Side-chain swaps in a minibinder against a Sphingomonas carboxymuconolactone decarboxylase-like protein

Target sequence: MYRYLDRGVGRLDEPERFLLTAMRTWVGAARAGRCCCHALHAGFARRGIAEALPDFNMLMATLDQESLGQVRFGSAGSARTTDDEARLLALFATAQEGPIGRLKRVAAGLVAEDAVARLAQAADFVATAMTDTKVQRP

Starting binder, 78 residues: MSENTRKSMLDVMLWAEEKLSDEDGGKLMNQLTNEYIKADSALRRGELSEDQRRILEIAESIAALRAYAEAVAEKIRQ

In silico complex, binder last:
Amino acid sequence: MYRYLDRGVGRLDEPERFLLTAMRTWVGAARAGRCCCHALHAGFARRGIAEALPDFNMLMATLDQESLGQVRFGSAGSARTTDDEARLLALFATAQEGPIGRLKRVAAGLVAEDAVARLAQAADFVATAMTDTKVQRP
Amino acid sequence: MSENTRKSMLDVMLWAEEKLSDEDGGKLMNQLTNEYIKADSALRRGELSEDQRRILEIAESIAALRAYAEAVAEKIRQ
């Protein structure tokens, strides 16, 4: 895909840049032994999606504990995405488009079998929260 | 794990993050997340401990009560 071959951060749209920054912030806090959720809270609250923070934390914790291979993240200021970051952005894009079956297939390439549903559900909720216009309630 | 049980468990994690000091909230959130992951994996393997099963049943009951309360609230708003 052209999008993944051109891994410049400037090529990402705003929701993708938000998610990339969130993932890198989570990893930075985890490496520093600090609370990942508190590191992310202001950004999620500013976007009006603080309620999705437990799901985002669940997604990252599941990747950290259950990934099939090593998942590499760039530093916070890095101008380019890694291959792994691009695959995770693709996971979120798949969650946004649906359906859940396709999302689970993408997740199966990222985590162990018994974590696939957990990863997919977390990604789905985060994506839904970021795009409230896709979910209308009476 | 059912979506309702999952939501109930994640709501507790959000409560923990919002109500505790930064350091203590982070430790509790991290611990609850790890316990959730362990319980979900155990459930999928058919290896759920009695304590894990009991907690998940409580979470399902809480979710059912919330769903009922939300339905009543919606009727009142009409």

The site on this carboxymuconolactone decarboxylase-like domain-containing protein was mostly helical. The binder's first helix lay against target Pro54, Asp55 and Met58, while its second ran from target Cys37 and His38, past Asn57, Met58 and Gln65, to Asp114 and Arg118. All structures and binding outcomes here were computed, with no measurements behind them.

Trial 1. Binder Met9→Phe was predicted to be helpful and became the current lead. Neither side chain held a steady contact with the target, so the contacts did not explain the gain.

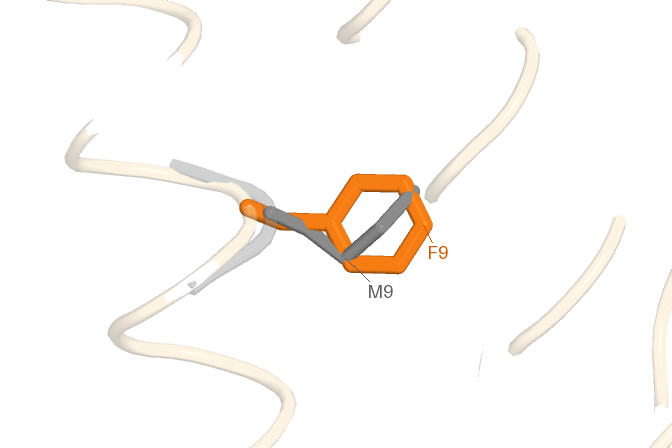
Met9→Phe, with no target residue near enough to draw; in close-ups the old side chain is gray, the new one orange and target residues blue. Dashes in these pictures mark polar contacts in a single prediction; the discussion ignores those that don't recur across predictions.

Trial 2. Ile37→Met left predicted binding essentially unchanged and was not kept. In the binder's second helix, methionine retained isoleucine's contacts with target Met58, Ala61, Gln65 and Arg118 and added Thr62. The patch apparently accepted either hydrophobic shape.

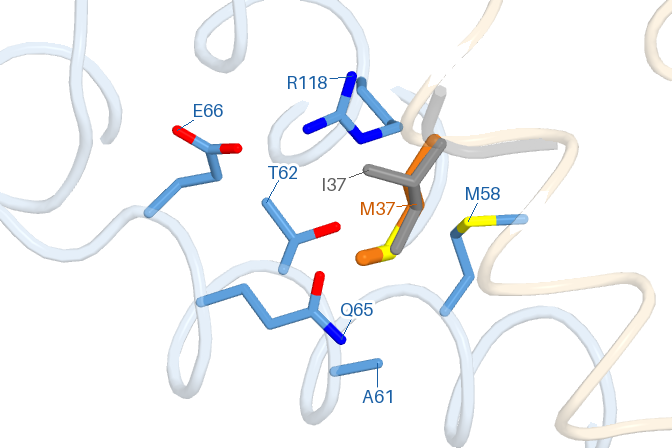
Ile37→Met with target Met58, Ala61, Thr62, Gln65, Glu66 and Arg118.

Trial 3. With Glu17→Pro, predicted binding was far weaker. The glutamate had only grazed target His41 and Leu53; proline lay against Ala50 and Glu51 and hydrogen-bonded to His41 through its backbone. Binder Ser21 gained contacts too, but binder Arg6 lost its salt bridge to target Asp55 and its contacts with Gln121 and Phe125. Proline may have distorted the first helix.

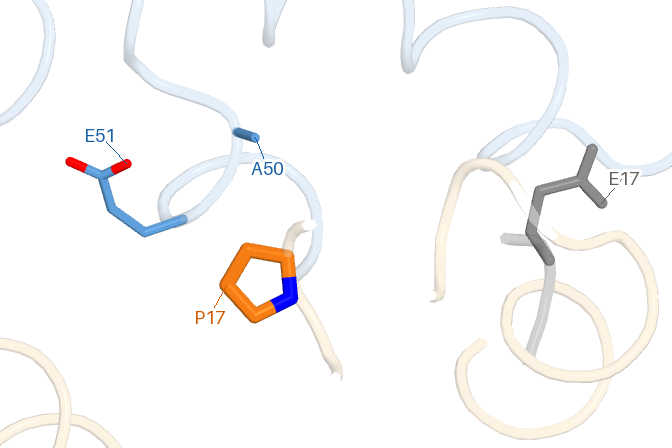
Glu17→Pro with target Ala50 and Glu51, the old binder laid onto the new pose.

Trial 4. Ser21→Glu/Ser41→Asp was predicted to be very harmful, and the binder could not be placed reliably. Ser21, in a binder loop, had made no steady contact, while Ser41 had brushed target Glu66, Asp114 and Arg118. A carboxylate near those two acidic residues may have been repelled, but neither swap was tested alone.

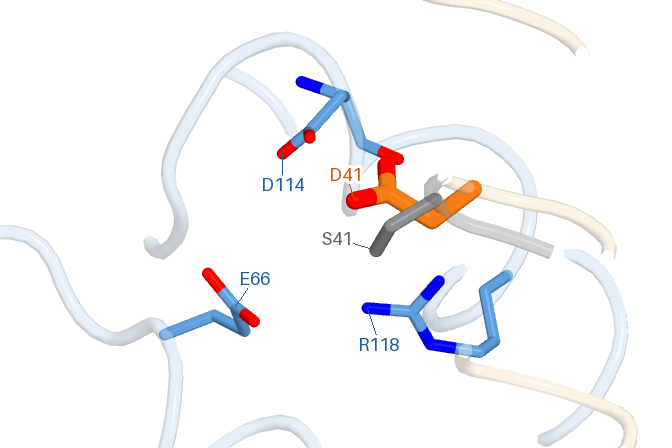
Ser41→Asp with target Glu66, Asp114 and Arg118, the variant laid onto the earlier design's pose.

Trial 5. Leu14→Met was predicted to be harmless but no better, and the current lead stayed. This first-helix position kept its contact with target Pro54 and lost Glu51, while binder Asp22 settled against target His38. Either nonpolar side chain seemed adequate beside Pro54.

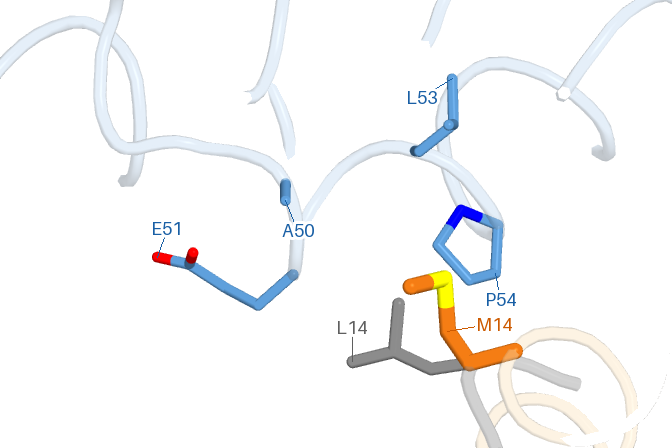
Leu14→Met with target Ala50, Glu51, Leu53 and Pro54.

Trial 6. Predicted binding improved with Gly26→Ala/Arg44→Lys, which became the current lead. Alanine, also a better helix former, rested on target Cys35, which glycine had hardly reached. Lysine kept arginine's contact with target Asp114 without its close approach to the like-charged Arg118. Binder Glu17 and Asp22 gained contacts with target His38, and binder Arg6 left Gln121. Either swap could have accounted for the gain.

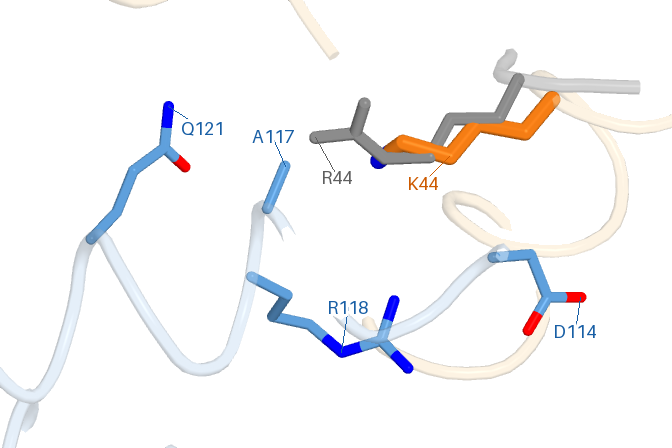
Arg44→Lys with target Asp114, Ala117, Arg118 and Gln121.

Trial 7. Met13→Ile sharply reduced predicted binding. Methionine had reached from the first helix to target Pro54 and Met58, whereas isoleucine made no lasting contact. Binder Glu17 and Asp22 also lost their packing against target His41 and His38, respectively. The shorter, β-branched side chain probably lacked the necessary reach.

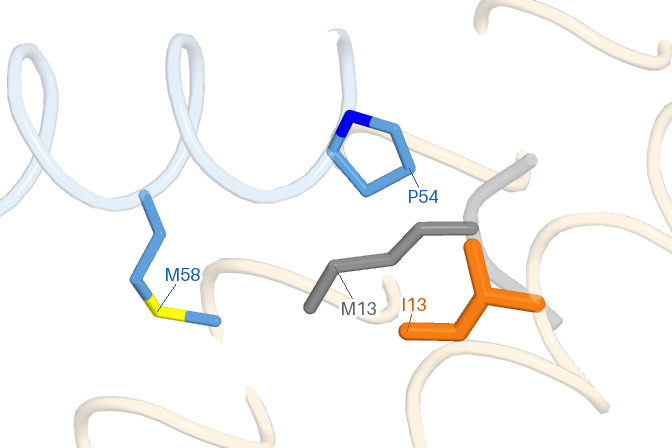
Met13→Ile with target Pro54 and Met58.

Trial 8. Ala26→Pro gave weaker predicted binding. Proline added target Cys37 and His38 to alanine's Cys35 contact, and binder Met29 reached target Pro54. However, binder Met13 lost target Met58, and binder Glu17 lost Cys37 and its backbone hydrogen bond to His38. Lacking an amide hydrogen, proline may have disturbed the second helix.

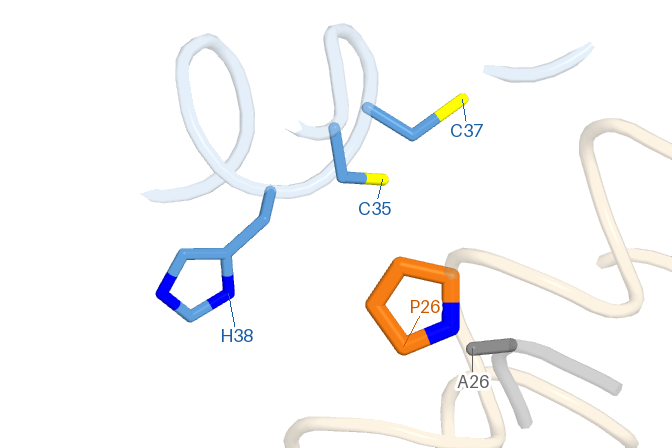
Ala26→Pro with target Cys35, Cys37 and His38, the old binder laid onto the new pose.

Trial 9. Predicted binding was much weaker after Asp22→Gln/Thr33→His, and the modelled arrangement became uncertain. In the second helix, Asp22 had lain against target His38 and Thr33 had hydrogen-bonded to target Asn57. A bulky ring may not have fitted in threonine's place, though the loss could not be assigned to either swap.

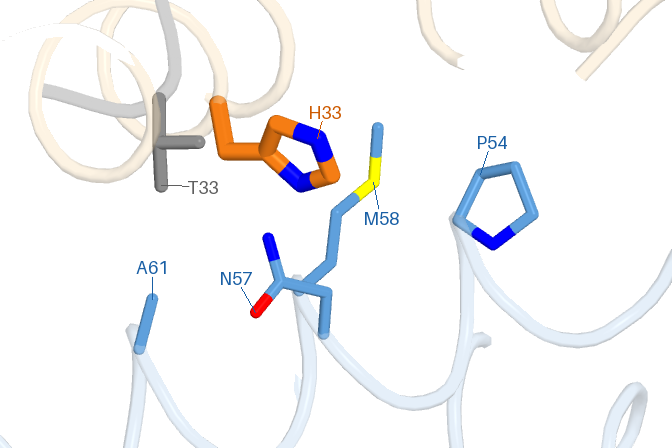
Thr33→His with target Pro54, Asn57, Met58 and Ala61.

Trial 10. Thr33→Glu alone was predicted to be very harmful, again leaving no dependable placement. Glutamate is longer, charged and without the hydroxyl available to bond with target Asn57. Together with the previous trial, this suggested that the position suited a small, neutral polar residue.

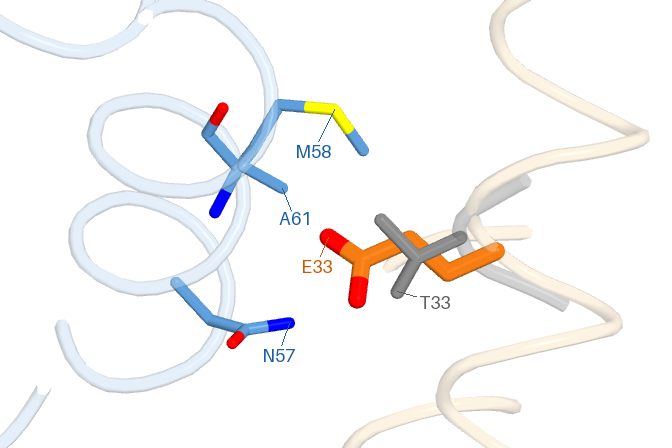
Thr33→Glu with target Asn57, Met58 and Ala61, the variant laid onto the earlier design's pose.

Trial 11. For Met29→Ala, predicted binding was greatly reduced. Methionine had extended from the second helix to target Cys37, which alanine did not reach. Binder Glu17 lost its hydrogen bonds to target His38 and His41, although binder Arg6 regained Gln121. The long side chain may have supported this end of the interface.

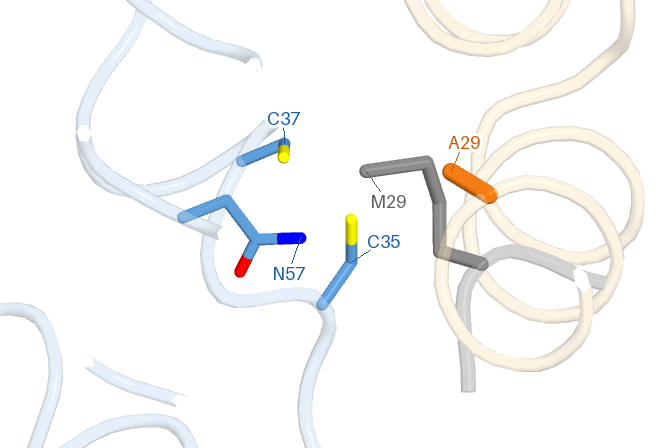
Met29→Ala with target Cys35, Cys37 and Asn57.

Trial 12. Glu3→Val/Leu20→Arg made predicted binding far weaker. Binder position 3 had no steady target contact in either form, and loop position 20 only skimmed target His38 before and after. Binder Glu17 and Asp22 both lost contacts with His38, hinting at an indirect effect that could not be traced to one swap.

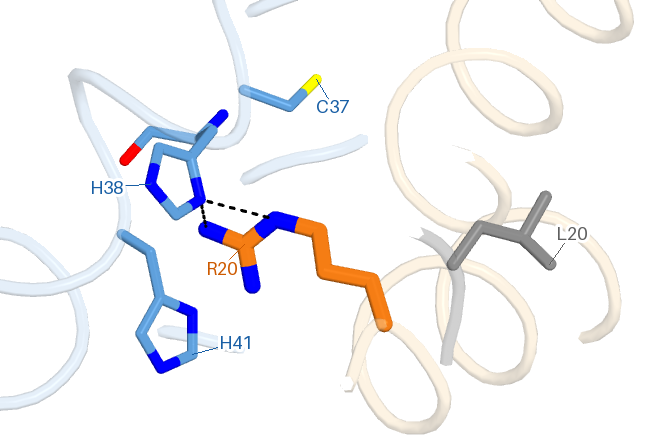
Leu20→Arg with target Cys37, His38 and His41.

Trial 13. Lys19→Asn was predicted to be very helpful and became the current lead. Neither residue, at the end of the first helix, steadily touched the target. Elsewhere, binder Met1 came to lie on target Pro54, Asp55 and Met58, while binder Met13, Leu14 and Glu17 lost Met58, Pro54 and Cys37, respectively. Asparagine often suits helix ends and may have helped reseat this helix, but the contacts gave no direct explanation.

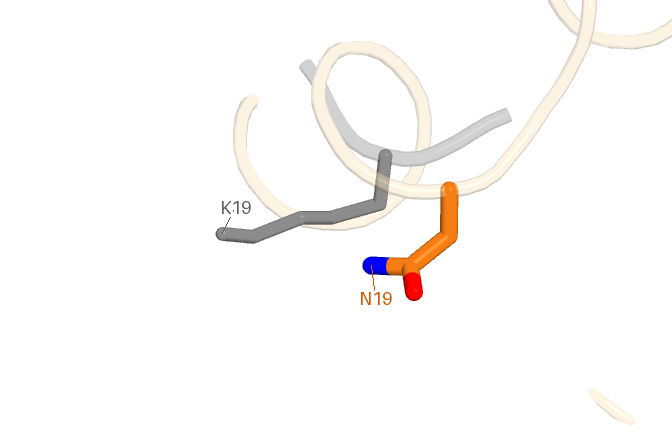
Lys19→Asn, the old binder laid onto the new pose, with no target residue near enough to draw.

Trial 14. Predicted binding was about the same with Asp40→Glu, which was not kept. Both acids lay against target Arg118 and formed a salt bridge with it, so charge seemed to matter more than length. Binder Met1, Thr33 and Ser41 lost contacts with target Asp55, Met58 and Asp114, respectively, at no evident cost.

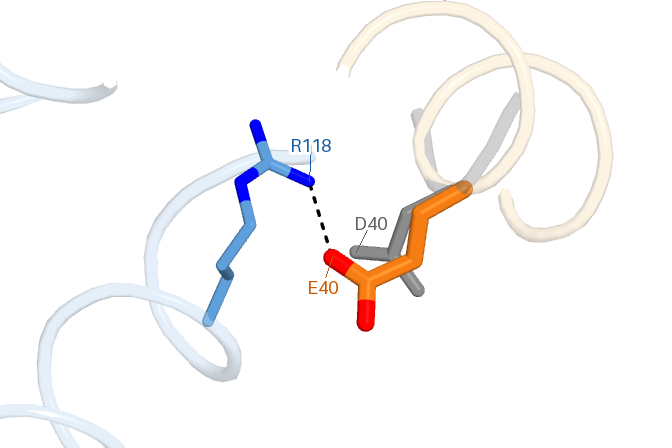
Asp40→Glu with target Arg118.

Trial 15. Ala26→Tyr/Arg45→Ala left predicted binding essentially unchanged, so the current lead stayed. Alanine 26 had touched target Arg34 and Cys35; tyrosine covered Ala30, Gly33 and Arg34. Removing binder Arg45 cost a salt bridge to target Asp114. Binder Leu10 and Glu17 gained contacts, while binder Asp22, Asp40 and Ser41 lost some. The swaps may each have been neutral or may have offset one another.

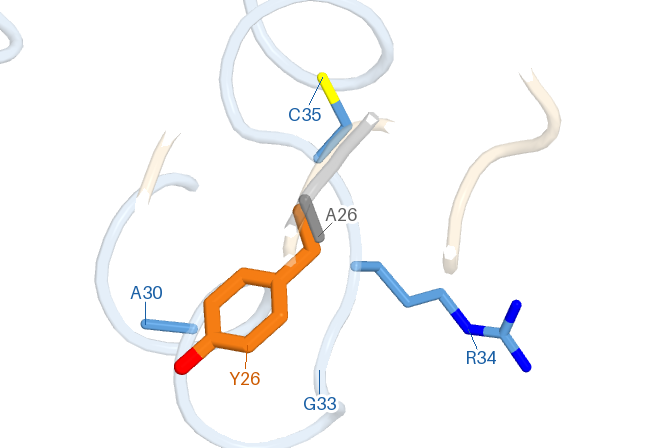
Ala26→Tyr with target Ala30, Gly33, Arg34 and Cys35.

Trial 16. Ala26→Leu was predicted to be harmless, without an advantage, and was not carried forward. Leucine added target Gly33 to the Arg34 and Cys35 contacts. Binder Asp22 gained a backbone-to-backbone hydrogen bond with Cys35, while binder Asp40 lost its packing against target Arg118. This target loop appeared to tolerate extra bulk without rewarding it.

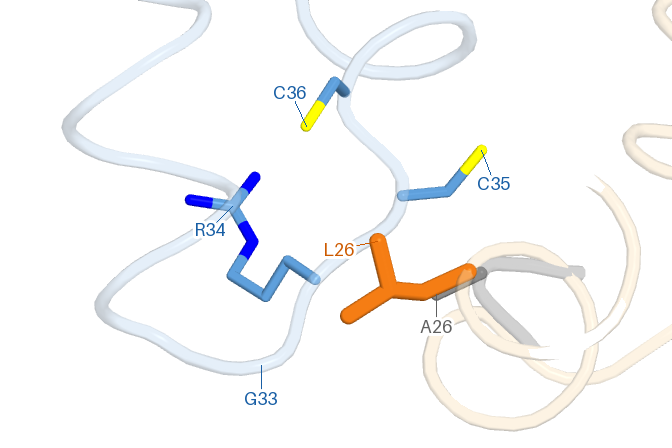
Ala26→Leu with target Gly33, Arg34, Cys35 and Cys36.

The best design came from trial 13 and carried Met9→Phe/Lys19→Asn/Gly26→Ala/Arg44→Lys. Its predicted binding was far stronger than that of the start, and its interface was modelled with confidence.

Final binder: MSENTRKSFLDVMLWAEENLSDEDGAKLMNQLTNEYIKADSALKRGELSEDQRRILEIAESIAALRAYAEAVAEKIRQ

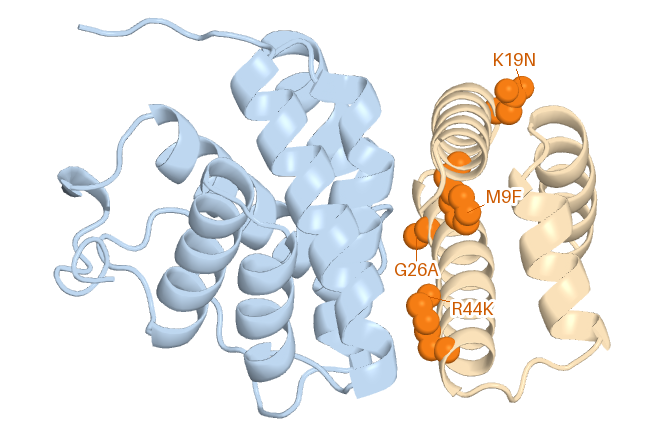
The final complex, with the target pale blue, the binder pale orange and side chains differing from the start as orange spheres.

The predictions favored a nonpolar cover over target Pro54 and Met58, supplied in the final design by binder Met1, Phe9, Leu10, Met13, Tyr36 and Ile37. Methionine was much preferred to isoleucine at binder position 13 and to alanine at 29, although Met29 was not among the final contacts. Positions 14 and 37 tolerated methionine. Beside the target's Arg34–Cys35 loop, alanine at 26 was enough, and asparagine was favored over lysine at 19, away from the target.

Around this cover, the models favored matched polar partners: binder Thr33 for target Asn57, an acid at 40 for Arg118, Arg6 for Asp55, Glu17 for His41, and Asp22 for Arg34 and His38. Binder Asn34 and Ser41, neither varied alone, hydrogen-bonded to target Gln65 and Glu66, respectively. Lys44 and Arg45 faced target Asp114, though the Arg45 salt bridge could be lost alongside another swap. The predictions argued against proline at 17 or 26, a longer, charged residue at 33 and, less certainly, an acid at 41 beside the target's own acids.